The target is a Clan AA aspartic protease from Thermoproteota.

Target sequence: MSRRSKLRLRYRYEMNGINGEGEQIPDIPVVYLVLESQRARARGPAVVDTGFDGGVYPNIQVVRILKGMRPEKIKNLDHPLYGLVPCEVFRVKASLLDPSSKREVPLGLVNVYTPVEPEFLADEVLIGREVLNKLRLELDGEWVVVECSHARIEE

Starting minibinder: MKNEFPKDLVKIFKKFADNVEVEVGEEIEEKNLEMKVEEEEDGDHVIVTVSIYGKNGKEILRVRGRVPKENIDRFRRVLRMIKIED

The two are predicted to dock like this:
Amino acid sequence: MSRRSKLRLRYRYEMNGINGEGEQIPDIPVVYLVLESQRARARGPAVVDTGFDGGVYPNIQVVRILKGMRPEKIKNLDHPLYGLVPCEVFRVKASLLDPSSKREVPLGLVNVYTPVEPEFLADEVLIGREVLNKLRLELDGEWVVVECSHARIEE
Amino acid sequence: MKNEFPKDLVKIFKKFADNVEVEVGEEIEEKNLEMKVEEEEDGDHVIVTVSIYGKNGKEILRVRGRVPKENIDRFRRVLRMIKIED
Repeated sequence: MSRRSKLRLRYRYEMNGINGEGEQIPDIPVVYLVLESQRARARGPAVVDTGFDGGVYPNIQVVRILKGMRPEKIKNLDHPLYGLVPCEVFRVKASLLDPSSKREVPLGLVNVYTPVEPEFLADEVLIGREVLNKLRLELDGEWVVVECSHARIEE
Repeated sequence: MKNEFPKDLVKIFKKFADNVEVEVGEEIEEKNLEMKVEEEEDGDHVIVTVSIYGKNGKEILRVRGRVPKENIDRFRRVLRMIKIED
């Protein structure tokens, strides 16, 4: 008989600045990722972006861990400002990081959509629906709560 | 793999800050570096100084710039995606 355990991670929404009129921009949902290649690890915040069709959209730090890897394919992303952005797609091991316990919760291999043109890199790492749709998420303006839906067998 | 974060740090500052000042210390090939961040309010800006240290405690790099307050939260978050390990 297998037993299921639920893993719940909690992240605080983060402030996102002040607009040109001095108004607080609404806080954003952020999780913490670890991304691993055979050569290196990168870890840090990723913005939860349900409008992003892909898995992970990199900043320069993430791109550096991909150095020497072969892309799986090239695919166009439909970017709201730039139109179609050609991306090299890399398969990368990912985990969610619990900042309080430092526990890493595996997500498996995810697609990192690296723009061919470096000017299209994000300043902040995005996590999109290819990953988010595998998770149970609660977004309430204060907390991001992530619940893993996999079963774990107790030995 | 070389730690490229010192180069990336300067690039990050140039995207978010004005008056970027860079002071380079003794170059040491180390994989794990320590980072210290200091902030000082200056009107509509925050003066941010980031100092990078090797394992021996010697300063490898110091970057200082003026970050507009409207961008400071995003700048802080960008700095947190910085740890690369072999």

All structures and changes in binding described here are computed predictions, not measurements.

## Mutant 1: E85Y

E85Y leaves predicted affinity about the same. In a binder strand, E85 forms a salt bridge and a backbone hydrogen bond with target R41. Tyrosine keeps no stable contact, while binder M1 comes to rest against target R39. The salt bridge seems dispensable, and the starting design remains the incumbent.

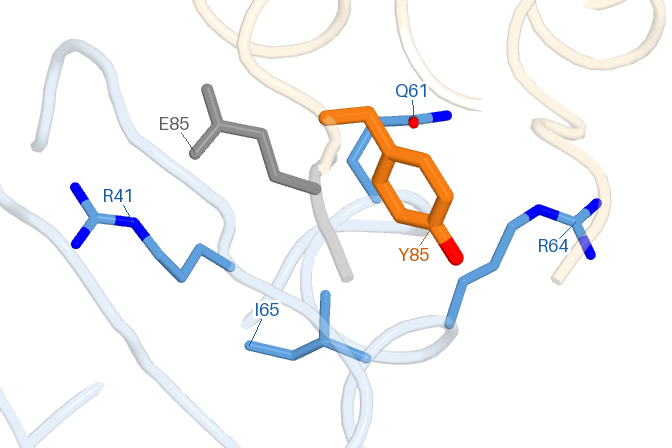
E85Y near target R41, Q61, R64 and I65, with the old binder overlaid on the new pose: old side chain gray, new one orange, target residues blue. These views use one predicted model apiece and draw its polar contacts as dashes; the text counts only contacts that most of the models share.

## Mutant 2: K83I

K83I is expected to enhance affinity. Lysine, in the same strand, holds its positive charge close to target R43. Isoleucine removes that pairing and nestles against target A42, Q61 and I65, so the gain probably reflects both less repulsion and better nonpolar packing.

Elsewhere, binder K11 and I12 reach target I60 and Q61 respectively, and binder D86 makes a backbone hydrogen bond with target R39. This mutant becomes the incumbent.

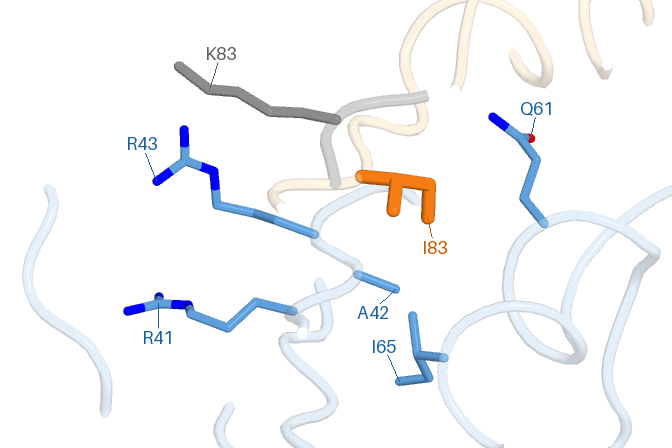
K83I beside target R41, A42, R43, Q61 and I65.

## Mutant 3: I83E

With I83E, predicted affinity is much lower. Glutamate might seem a good partner for target R41 or R64, but it only grazes them. The snug fit against target A42, Q61 and I65 goes, along with the contacts just gained by binder K11, I12 and D86. Either charge fares worse than isoleucine, suggesting that this site prefers a hydrophobic side chain. I83 stays.

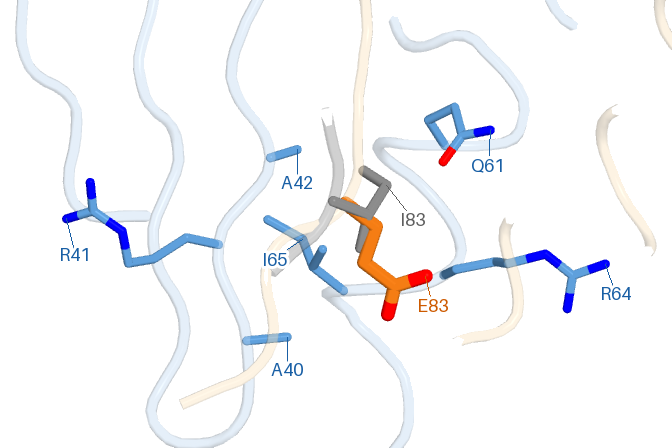
I83E among target A40, R41, A42, Q61, R64 and I65.

## Mutant 4: K15R

K15R is predicted to be tolerated. In the binder's first helix, either side chain forms a salt bridge with target D123. Arginine adds a hydrogen bond to the backbone of target L121, without an evident benefit. The incumbent keeps K15.

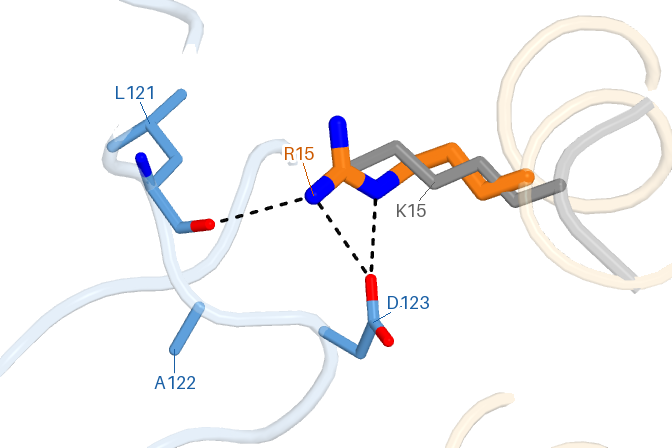
K15R next to target L121, A122 and D123.

## Mutant 5: D8E

The modelled interaction is essentially unchanged by D8E. Also in the first helix, D8 pairs with target R64. The longer glutamate preserves that salt bridge and reaches target I60 as well. Either acid appears to serve, and D8 is retained.

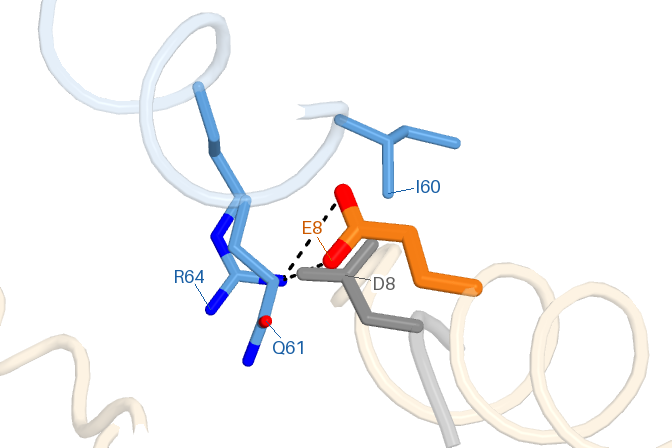
D8E alongside target I60, Q61 and R64.

## Mutant 6: D73K

D73K is expected to reduce affinity. From the binder's second helix, aspartate lies along the target loop at M15, N16 and G17 and hydrogen-bonds to the G17 backbone. Lysine touches the same residues but loses the bond. A likely explanation is that a carboxylate can accept a hydrogen bond from a backbone amide, which lysine's amino group cannot. D73 stays.

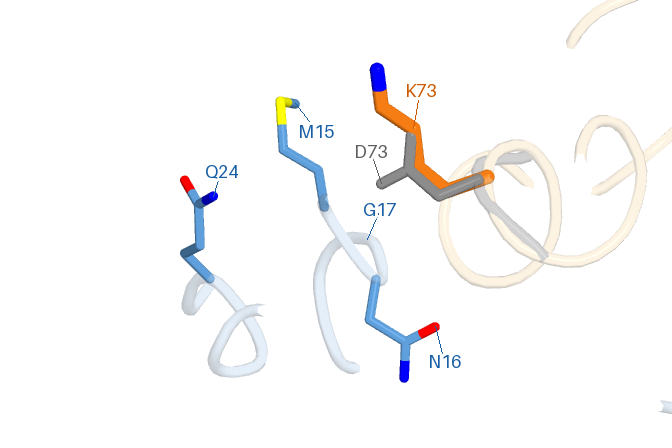
D73K with target M15, N16, G17 and Q24.

## Mutant 7: R80E

Predicted affinity holds roughly steady with R80E. Arginine, in the second helix, forms a salt bridge with target E14, hydrogen-bonds to target Y32 and leans on target P45. Glutamate keeps the latter contacts but puts a negative charge beside E14. The contacts don't explain why this reversal costs so little. The incumbent keeps R80.

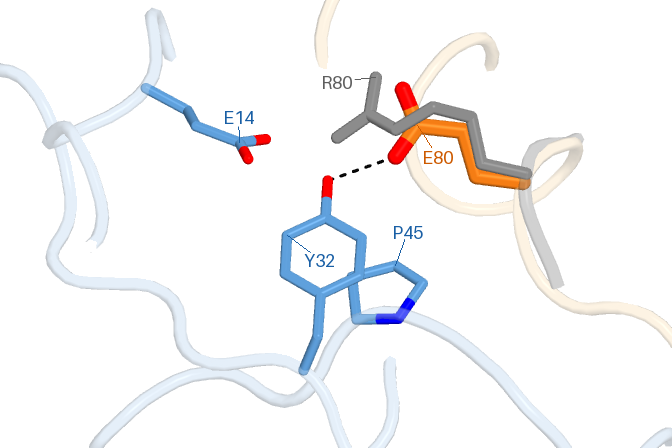
R80E near target E14, Y32 and P45.

## Mutant 8: I82F

The modelled interaction gets weaker with I82F. Isoleucine's backbone hydrogen-bonds to that of target R43, pairing the binder strand with a target strand. With phenylalanine, that bond disappears and only glancing contacts remain, while neighbouring I83 loses target A42. The bulky ring may disturb the pairing, which suits β-branched residues such as isoleucine. I82 is retained.

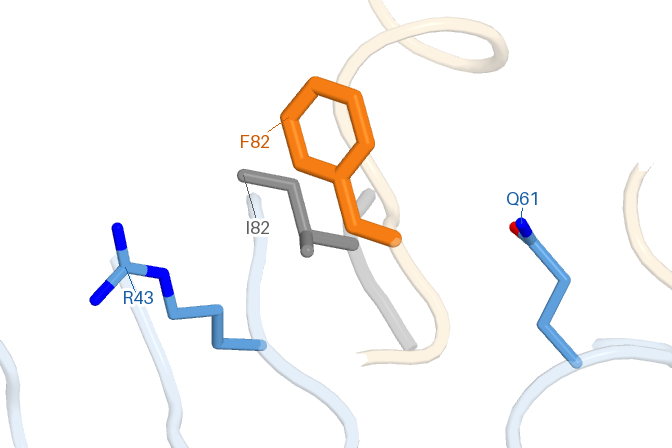
I82F beside target R43 and Q61.

## Mutant 9: I12L+R77E+I84L

I12L+R77E+I84L is predicted to be severely damaging. The complex can no longer be modelled reliably, so only the old contacts are informative. Binder I12 touches target Q61, and binder I84 makes a backbone hydrogen bond with target R41.

R77, in the second helix, forms salt bridges with target E14 and E124, hydrogen-bonds to N16 and the M15 backbone, and lies against I28, V30 and P45. Placing an acid between those glutamates is a plausible culprit, though the leucines could contribute. None of the mutations is kept.

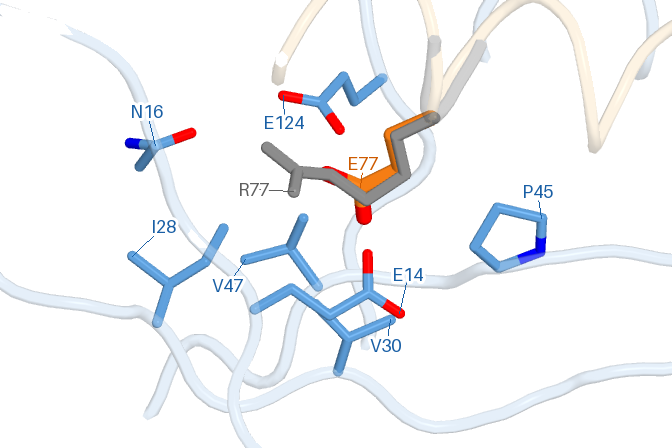
R77E overlaid on the incumbent's pose, with target E14, N16, I28, V30, P45, V47 and E124.

## Mutant 10: K15R+R77K+V78I

Predicted affinity is far lower for K15R+R77K+V78I. Again, no trustworthy binding arrangement emerges. K15R was tolerated alone, which points toward the other mutations. Lysine at 77 keeps the charge but may be unable to reproduce the hydrogen bonding of arginine's broad guanidinium group. Binder V78 only brushes target Q61, D123 and E124, yet a larger isoleucine could crowd them. These effects cannot be separated, and the incumbent stands.

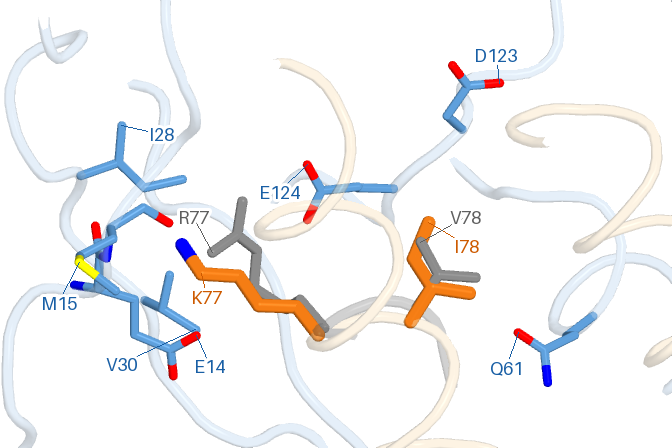
R77K and V78I overlaid on the incumbent's pose, with target E14, M15, I28, V30, Q61, D123 and E124.

## Mutant 11: G43E+D73A+M81F

G43E+D73A+M81F is expected to reduce affinity. Binder position 43, in a loop, has no lasting target contact before or after. Alanine at 73 retains only target M15 and gives up the hydrogen bond to G17.

M81, in the loop leading into the binder's pairing strand, sits against target A42, R43, G44, Q61 and V125. Phenylalanine adds P45 and V62 but loses Q61. The setback resembles that of D73K, although it cannot be assigned to D73A alone. The set is dropped.

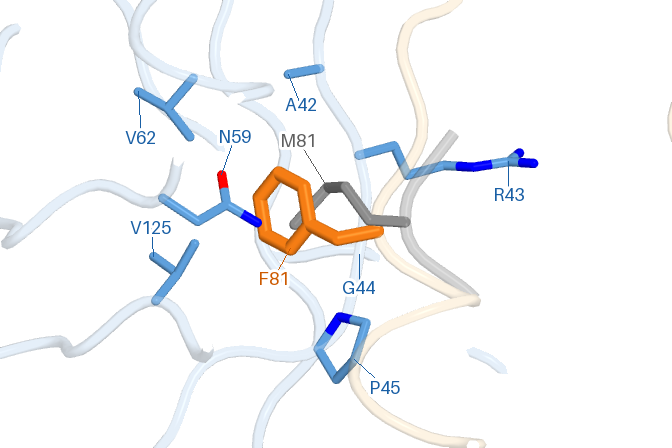
M81F among target A42, R43, G44, P45, N59, V62 and V125.

## Mutant 12: K7E

K7E is predicted to be neutral. Lysine in the first helix barely reaches target R64, and glutamate makes no persistent contact. The position is probably too peripheral for its charge to matter much, and K7 stays.

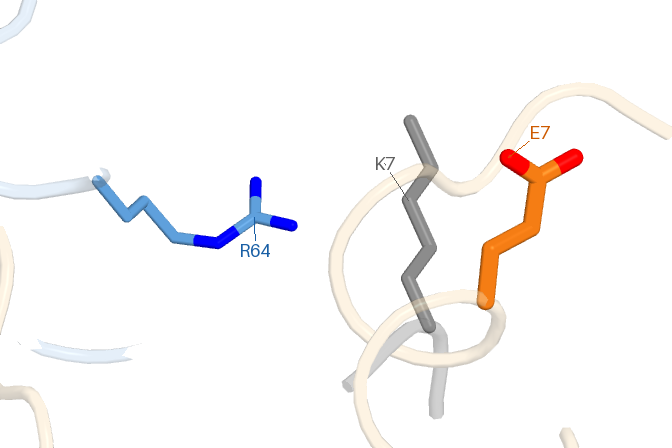
K7E near target R64.

## Mutant 13: M81W

The modelled interaction gets stronger with M81W. Tryptophan covers the target residues that methionine did and extends to P45 and V62. It also hydrogen-bonds to the P45 backbone, while a backbone hydrogen bond to target Q61 passes from binder position 81 to V78. The indole likely suits this site by combining a broad nonpolar face with a hydrogen-bond donor. This mutant is the new incumbent.

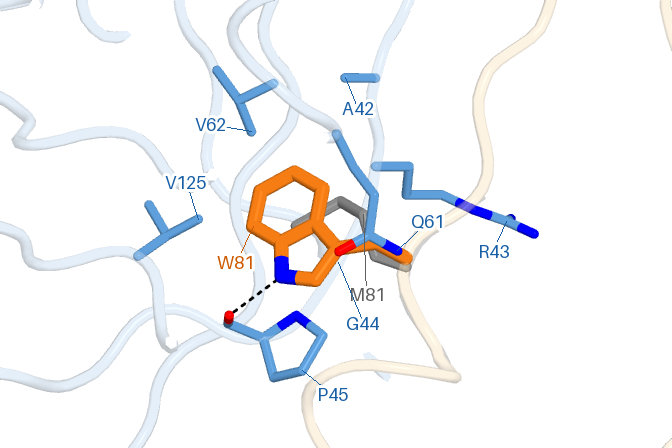
M81W among target A42, R43, G44, P45, Q61, V62 and V125.

## Mutant 14: F5Q+E70Q+D86N

F5Q+E70Q+D86N is predicted to be advantageous. In the first helix, position 5 gives up a faint contact with target R64. In the second, Q70 rests on target I18 just as glutamate did. At the binder's C-terminus, N86 keeps the backbone pairing with target R39 and adds a hydrogen bond to the backbone of target Q38.

Asparagine's amide can donate a hydrogen bond where aspartate cannot, which may help, but no mutation here is tested alone. All are carried into the new incumbent.

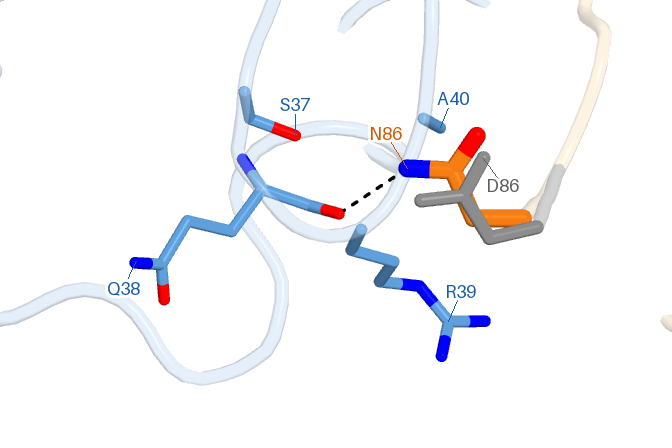
D86N beside target S37, Q38, R39 and A40.

## Mutant 15: K11Y+W81Y+N86M

With K11Y+W81Y+N86M, the modelled interaction gets much weaker. Binder Y11 touches target I60, as lysine did. Y81 retains the hydrogen bond to target P45 but trades contact with V62 for Q61. M86 spreads over target E36, R39, A40 and R41 while losing the bond to Q38.

Binder D8 and I12 also lose target I60, and binder V78 loses its bond to target Q61. A poorer fit at 81 or 86 is plausible, but the contacts single out no cause. The incumbent stands.

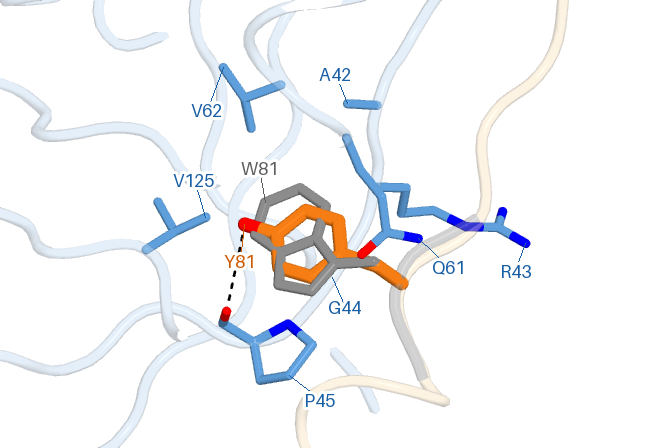
W81Y among target A42, R43, G44, P45, Q61, V62 and V125.

## The final design

Mutant 14 is the best overall, carrying F5Q+E70Q+M81W+K83I+D86N. Its interface is modelled with confidence, and its predicted affinity is much higher than the starting design's.

Final sequence: MKNEQPKDLVKIFKKFADNVEVEVGEEIEEKNLEMKVEEEEDGDHVIVTVSIYGKNGKEILRVRGRVPKQNIDRFRRVLRWIIIEN

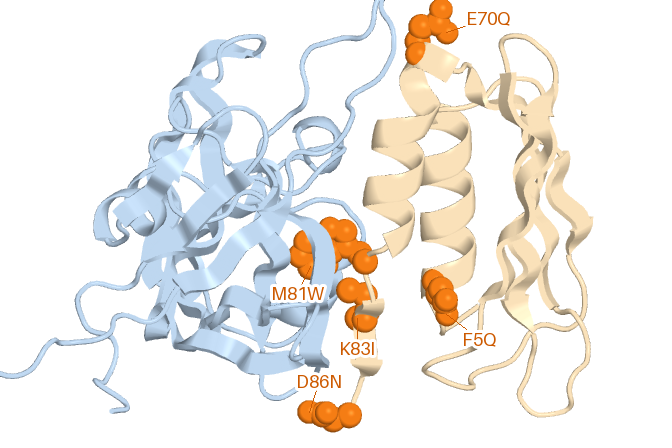
The final complex, with the target pale blue, the binder pale orange and side chains that differ from the start as orange spheres.

## What this target wants

The predictions favor a binder strand, continuing to residue 86, that pairs with the target backbone at R43, R41 and R39. The clearest gains come from tryptophan at binder position 81, against target P45, V62 and V125, and isoleucine at 83, against target A42 and Q61. Asparagine at 86 may add a useful hydrogen bond.

In the second helix, they favor aspartate at 73 for the target G17 backbone and arginine at 77 between target E14 and E124, although R77 is only ever changed alongside other residues. The first helix accepts either acid at 8 for target R64, and lysine or arginine at 15 for target D123.

The predictions argue against charge at binder position 83, phenylalanine at 82 and lysine at 73. Positions 7, 80 and 85 tolerate the substitutions tried, so a modelled salt bridge is not always one worth protecting.